# Reading a nanobody interface on a tetratricopeptide repeat protein

An exposed leucine sits on a helix of our target, a tetratricopeptide repeat protein, with a glutamine beside it and a glutamate one turn away. Here we compare variants of a 117-residue nanobody against this partly greasy, partly polar surface.

Target sequence: MRYERAHGGTEEYYSHGTPAERWERAQLFFGAREYTAAARVLAGLVEETPEQTGPRLLLARAYYHSAQLRRAETELRIIVERDPVEHYARLMLGRTLERQGRHTEAGPHLRIASALTGDFPQD

Starting nanobody: EVQLVESGGGLVQPGRSLTLSCAASGFTFSDYNMGWYRQAPGKQRELVAAIGNRVTLYADSVKGRFTISRDNAKNSIYLQMNSLRPEDTALYYCAAFGGDFDDDTYWGQGTQVTVSS

Predicted complex (target, then binder):
Amino acid sequence: MRYERAHGGTEEYYSHGTPAERWERAQLFFGAREYTAAARVLAGLVEETPEQTGPRLLLARAYYHSAQLRRAETELRIIVERDPVEHYARLMLGRTLERQGRHTEAGPHLRIASALTGDFPQD
Amino acid sequence: EVQLVESGGGLVQPGRSLTLSCAASGFTFSDYNMGWYRQAPGKQRELVAAIGNRVTLYADSVKGRFTISRDNAKNSIYLQMNSLRPEDTALYYCAAFGGDFDDDTYWGQGTQVTVSS
């Protein structure tokens, strides 16, 4: 991982700073497509503020893009349990299940996500 | 229309310094993360440095030698490159990414840096 080489002491780097600074760092990693690093920062934030959906959703997205699908599923189910009509989390849960080959379980989530948006997402 | 215009590249001897600049337009600059990427012939484009409003990242190969900065009033970012090495030779690109409600990455045309004795 390139960013790990750039920063040496990886444990301290991922936990350093205020929550706002760590949130910005996670977004910077995510935008740079450094999904594993983003997930490391976000896991700490989610643990500290488990009620906040924003960090949890970004964490799930980082897990999804770094192929940590069971971890992504865990976080997405928490979001959907709290807000069953959160269409983006519902879509991502369906896609996450599909990537695991669990098409029967994915179907209902994808249909609910489609109903919430009125049409299937494109591009 | 989003535009990113790099400048400051050139031919320099090893051990010397260059400053790259990137002027941005067409978006709310303070809402975006900015970065410098580089691509050497035959290699994949790689992140050199990135900057948000409070946080910076550097590739291991440039840490301690390169410094990224931003000036939101001028819609610009800069890359100060000290102690240049032949392996820093590449086409350097400015990038904007991570804007609110915008998943796209925007790229400049690049500016060439050549470090040769």
């Amino acid at each position: 991982m390139r960013y790990e080489r750039a920063h040496g002491g990886t444990e301290e780097y991922y936990s350093h700073g205020t929550p706002a600074e760590r949130w910005e760092r996670a977004q910077l990693f995510f935008g740079a497509r450094e999904y594993t690093a983003a997930a490391r920062v976000l896991a700490g934030l989610v643990e500290e503020t488990p009620e906040q959906t924003g960090p949890r959703l970004l964490l799930a997205r980082a897990y999804y893009h770094s192929a940590q699908l069971r971890r992504a599923e865990t976080e997405l189910r928490i979001i959907v349990e709290r807000d069953p009509v959160e269409h983006y989390a519902r879509l991502m849960l369906g896609r996450t299940l599909e990537r695991q080959g669990r098409h029967t379980e994915a179907g209902p989530h994808l249909r609910i996500a489609s109903a919430l948006t009125g049409d299937f997402p494109q591009d | 229309e989003v535009q990113l215009v790099e400048s400051g590249g050139g031919l320099v001897q090893p051990g010397r310094s260059l400053t790259l600049s990137c002027a941005a337009s067409g978006f709310t600059f303070s809402d975006y993360n900015m970065g410098w990427y580089r691509q050497a012939p035959g290699k994949q484009r790689e992140l050199v440095a990135a900057i948000g409003n409070r946080v910076t990242l550097y590739a291991d190969s440039v840490k301690g030698r390169f410094t990224i900065s931003r000036d939101n009033a001028k819609n610009s970012i800069y890359l100060q490159m000290n102690s240049l090495r032949p392996e820093d030779t590449a086409l350097y690109y400015c990038a904007a990414f991570g804007g609110d409600f915008d998943d796209d990455t925007y790229w400049g045309q690049g500016t060439q840096v050549t470090v040769s004795s």

Numbering runs sequentially along each chain, with no antibody scheme, and CDR1 to CDR3 are the nanobody's variable loops. All structures and outcomes here are model predictions, untested by experiment.

## 1. D31S and R54G

For the D31S and R54G variant, binding to the target probably deteriorates. The changes remove a negative charge from CDR1 and a positive one from CDR2. Neither this candidate nor the start can be placed reliably on the target, so contacts offer no explanation. The start remains the best design so far.

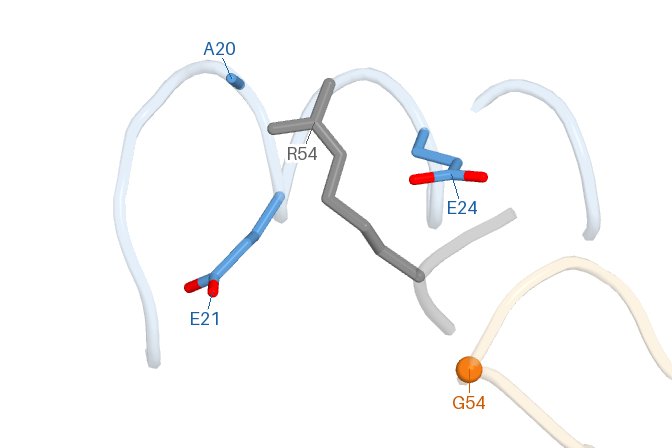
R54G beside target A20, E21 and E24, with the old side chain gray, the new one orange and the target's residues blue. Each close-up shows one of several predicted models, with close polar atoms joined by dashes; the text follows the consensus of the predictions, so the two can differ.

## 2. V55F

The predicted affinity with V55F trails that of the start. A small, branched CDR2 side chain becomes a bulky ring. Crowding is possible, but the binding geometry is too uncertain to tell, and valine stays.

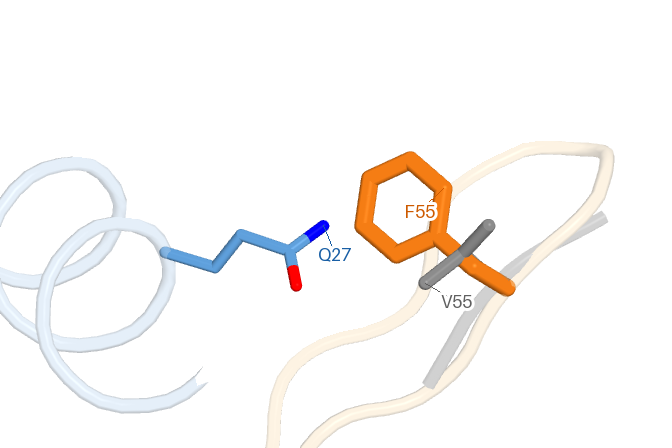
V55F near target Q27, with the old binder laid onto the new pose.

## 3. I51F and L57W

For I51F with L57W, the computed call is worse. Both changes put larger, aromatic residues into CDR2. With no trustworthy pose and no separate test of either, the blame cannot be assigned, and both are dropped.

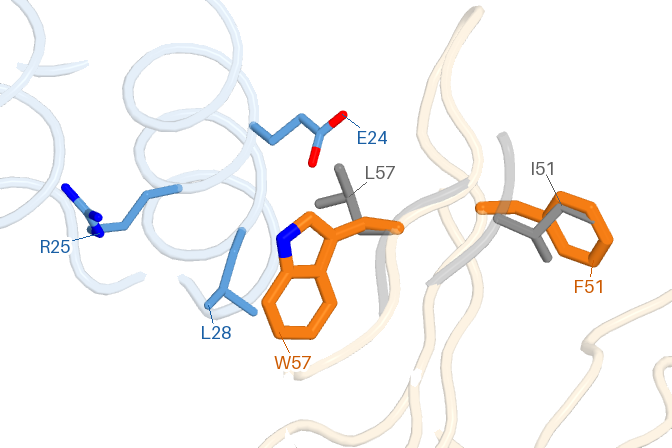
I51F and L57W with target E24, R25 and L28, the old binder overlaid on the new pose.

## 4. D100Y

As a result of D100Y, a great deal of predicted affinity is gained. The nanobody now adopts a well-defined pose, yet the new CDR3 tyrosine makes no lasting contact with the target. Losing a charge from an acidic loop may help, though the contacts do not explain the gain. This becomes the best design so far.

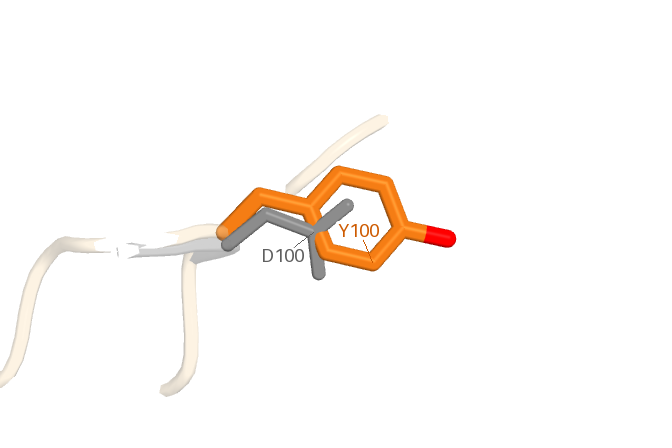
D100Y, with the old binder overlaid on the new pose and no target residue near enough to draw.

## 5. L57Y

The L57Y variant's modelled affinity is far lower than that of the best design so far. In CDR2, the leucine nestles against target Y3, L28 and F29, while tyrosine keeps only F29.

The nanobody shifts, picking up contacts with target A32 and R61 but losing hydrogen bonds to target Q27 and the G31 backbone. The larger ring probably fits this hydrophobic patch poorly, and leucine stays.

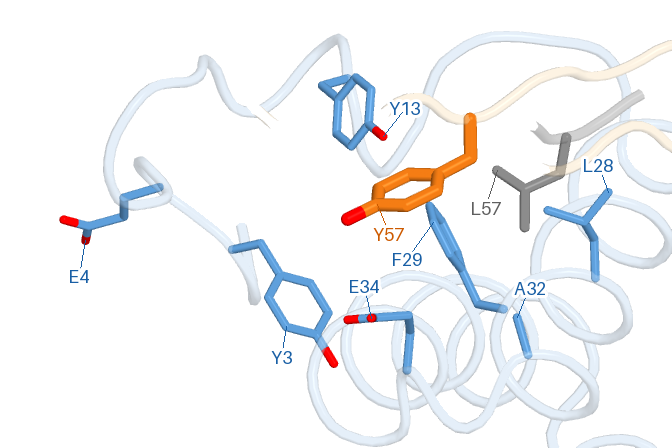
L57Y among target residues including Y3, L28 and F29.

## 6. N33F

With N33F, binding is expected to deteriorate sharply. The CDR1 asparagine hydrogen-bonds to target Q27 and rests against target L28. Phenylalanine touches both, plus target E24, but cannot make that bond. Binder Y37 also loses its bond to the target G31 backbone, suggesting that the extra bulk disturbs the surrounding fit. The change is dropped.

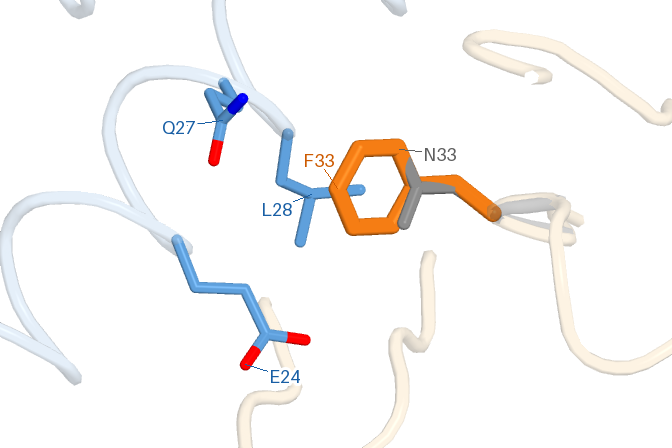
N33F with target E24, Q27 and L28, the old binder laid onto the new pose.

## 7. R54M and F97H

The predicted affinity conferred by R54M and F97H roughly equals that of the best design so far. In CDR2, methionine gives up arginine's salt bridge to target E24, but keeps the backbone hydrogen bond and still lies against target A20, E21 and E24. In CDR3, histidine touches target G31 where phenylalanine touched L28.

The pose moves, losing hydrogen bonds to target Q27 and adding packing against target R25, A32 and L58. These effects may cancel out. Neither change is kept.

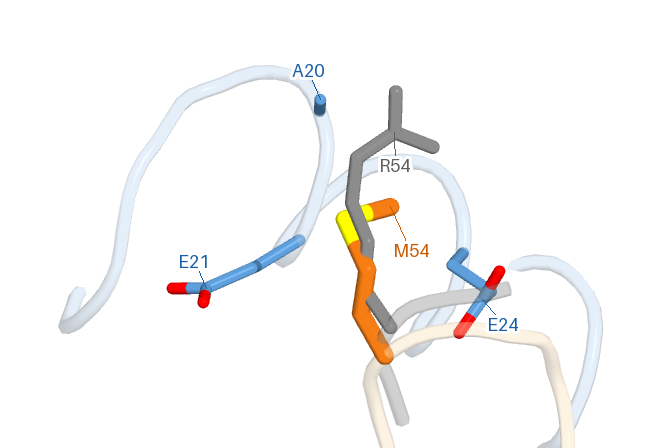
R54M beside target A20, E21 and E24.

## 8. N33V

The predicted verdict on N33V is far worse. Valine still meets target L28 but loses the hydrogen bond to target Q27, and binder V55 loses its backbone bond to target E24. Since a small hydrophobic residue fails here as a large one does, polarity probably matters. Asparagine stays.

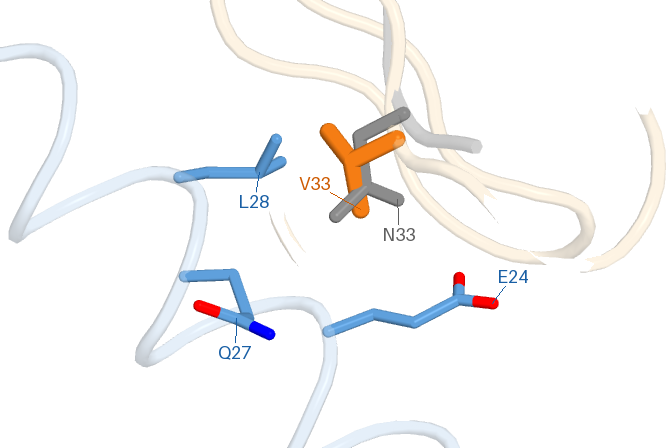
N33V with target E24, Q27 and L28.

## 9. L57N

L57N costs a large share of predicted affinity. Where the binder's leucine lay against target Y3, L28 and F29, asparagine leaves the nanobody without a dependable pose. The two are similar in size, so the likely problem is a polar amide on a greasy patch. Leucine is retained.

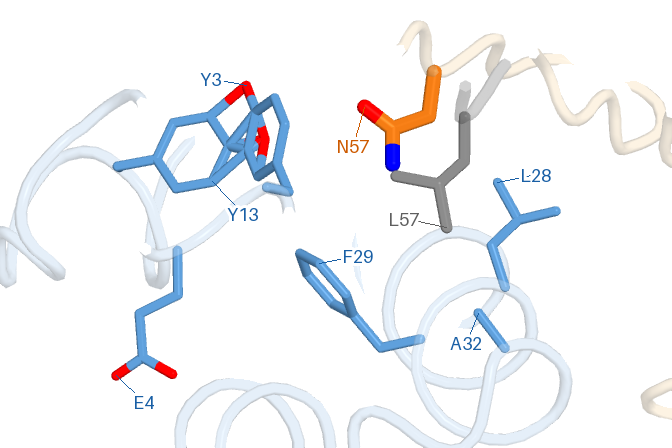
L57N among target residues including Y3, L28 and F29.

## 10. A59L and F101Y

With A59L and F101Y, modelled affinity is higher than that of the best design so far. At the end of CDR2, alanine touched target M1 and Y3, whereas leucine lies against R2 and Y3. Binder E46 gains a salt bridge with target R2, and binder D60 a hydrogen bond to the target R5 backbone.

CDR3 position 101 has no persistent target contact before or after. The contacts point toward the leucine, but the changes are not separated, and both carry forward.

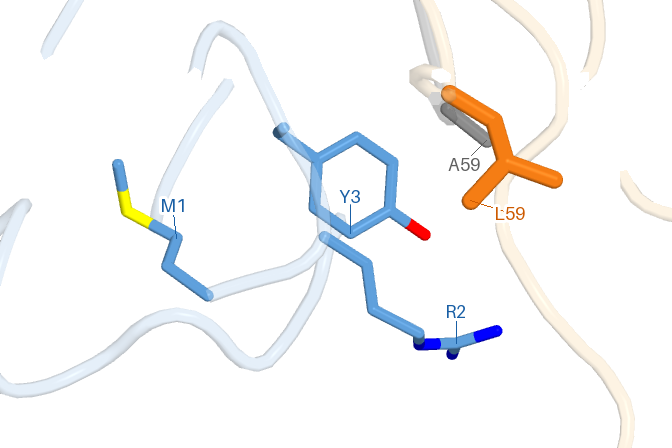
A59L beside target M1, R2 and Y3.

## 11. N53S and L59A

For the N53S and L59A variant, predicted binding deteriorates badly. In CDR2, serine keeps the backbone hydrogen bond to target E24 and adds a side-chain bond, while alanine only grazes target M1, R2 and Y3. The salt bridge to target R2 and binder N33's bond to target Q27 disappear, although a salt bridge to target E4 forms. Looser packing at position 59 is a plausible cause, but serine may contribute. Both are dropped.

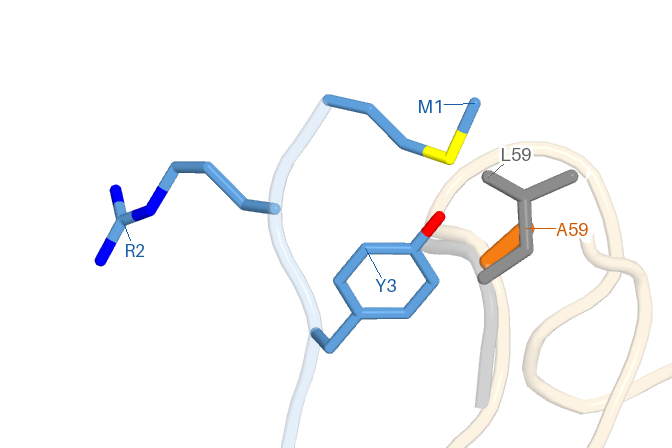
L59A beside target M1, R2 and Y3.

## 12. G99P and D102S

The computed affinity with G99P and D102S about matches that of the best design so far. Neither original CDR3 residue holds onto the target. Now proline brushes target R61, serine's backbone bonds to it, and binder Y100 reaches target W23, G54 and L57. Binder G98 loses its backbone bond to target Q27, perhaps offsetting these additions. The pair is not kept.

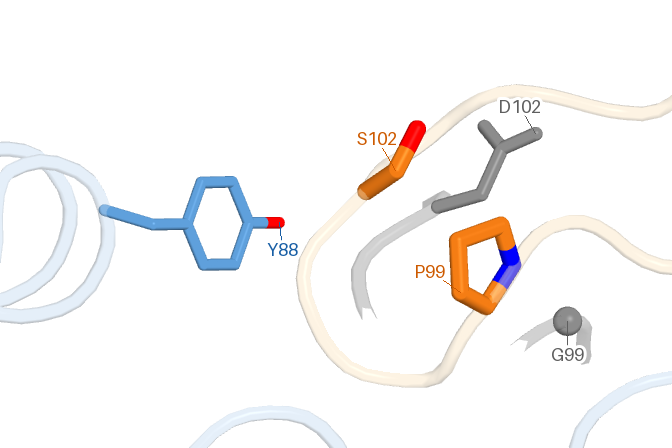
G99P and D102S near target Y88, with the old binder overlaid on the new pose.

## 13. D102S

For D102S alone, the computed call is no real difference. Neither aspartate nor serine engages the target consistently, so this charge appears to matter little. The best design so far stands.

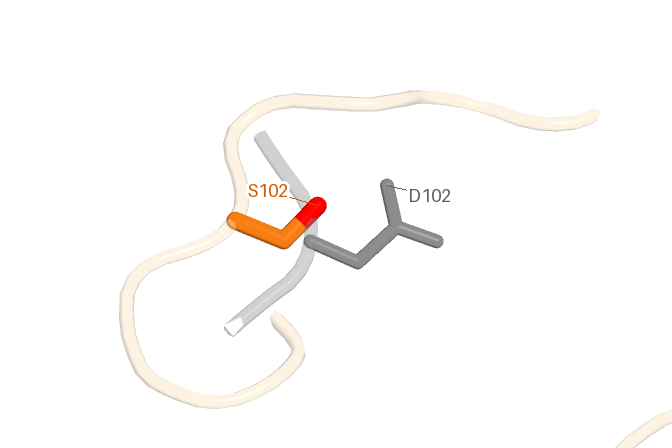
D102S, with no target residue close enough to show.

## 14. D103Y

As a result of D103Y, predicted affinity is gained. The CDR3 aspartate formed a salt bridge with target R61, and tyrosine instead lies against target L57, R61 and Y88. An exposed salt bridge competes with water, so covering the nonpolar parts of these side chains may be worth more. This is the new best design so far.

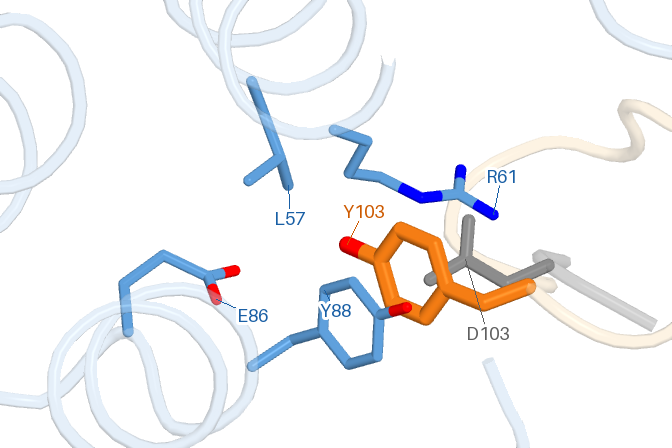
D103Y with target L57, R61, E86 and Y88.

## 15. N33H and Y103D

With N33H and Y103D, expected affinity is far lower than that of the best design so far. Aspartate trades the CDR3 packing back for its salt bridge to target R61, undoing the previous change. Histidine, like phenylalanine earlier, presses against target E24, Q27 and L28 without asparagine's hydrogen bond, and the pose shifts. Both changes probably hurt, and neither is kept.

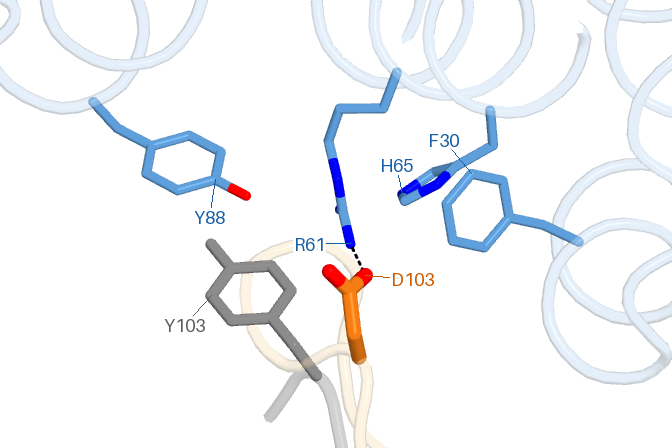
Y103D with target F30, R61, H65 and Y88, the old binder laid onto the new pose.

## 16. V55K

For V55K, binding is predicted to deteriorate severely. The CDR2 valine tucks against target E21, E24 and L28, its backbone bonded to E24. With lysine, no reliable pose emerges. Despite the nearby glutamates, this spot seems to need a compact side chain, which also fits the V55F result. Valine stays.

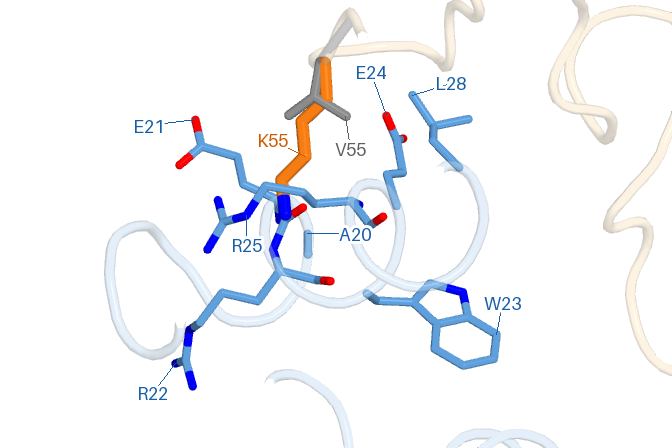
V55K laid onto the earlier design's pose, near target residues including E21, E24 and L28.

## 17. Y103L

The predicted affinity conferred by Y103L is about equal to that of the best design so far. Leucine keeps the packing against target L57 and Y88 but no longer meets target R61. Hydrophobic coverage therefore seems to count for more than the ring itself. Tyrosine is retained.

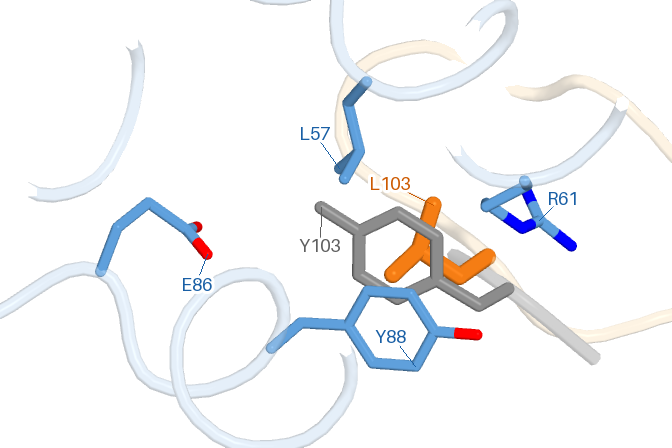
Y103L with target L57, R61, E86 and Y88.

## What this target wants

The best design overall is candidate 14, which carries A59L, D100Y, F101Y and D103Y. It has a confidently modelled interface and is predicted to bind far better than the start.

Final sequence: EVQLVESGGGLVQPGRSLTLSCAASGFTFSDYNMGWYRQAPGKQRELVAAIGNRVTLYLDSVKGRFTISRDNAKNSIYLQMNSLRPEDTALYYCAAFGGYYDYDTYWGQGTQVTVSS

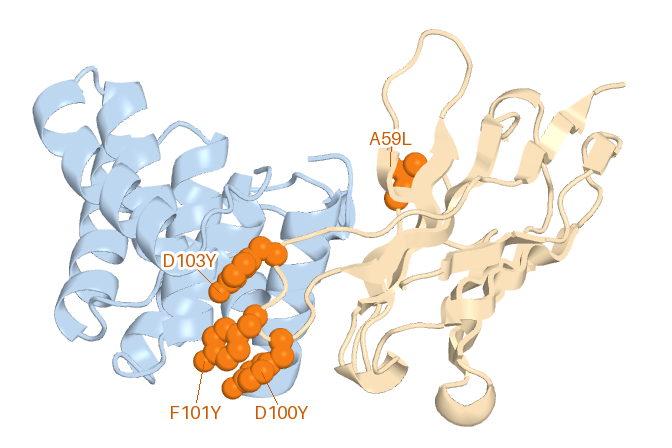
The whole final complex, with the target pale blue, the binder pale orange and the side chains that differ from the start as orange spheres.

The predictions favor aliphatic CDR2 side chains of the appropriate size: valine at 55 against the target helix bearing E24 and L28, leucine at 57 on target Y3, L28 and F29, and probably leucine at 59 beside target R2 and Y3. In CDR3, they favor tyrosine or leucine at 103, covering target L57 and Y88. They also strongly prefer tyrosine to aspartate at 100, for reasons the contacts leave open.

Polar contacts surround this packing. Binder N33 bonds to target Q27 and outperforms every replacement tried, while the backbone of binder positions 53 to 55 holds target E24. The nanobody's framework adds salt bridges to target R2 and E4, though these are never varied directly.

The predictions argue against hydrophobic replacements at binder position 33, a ring or a long charged chain at 55, an aromatic or polar residue at 57, and a return to aspartate at 100 or 103.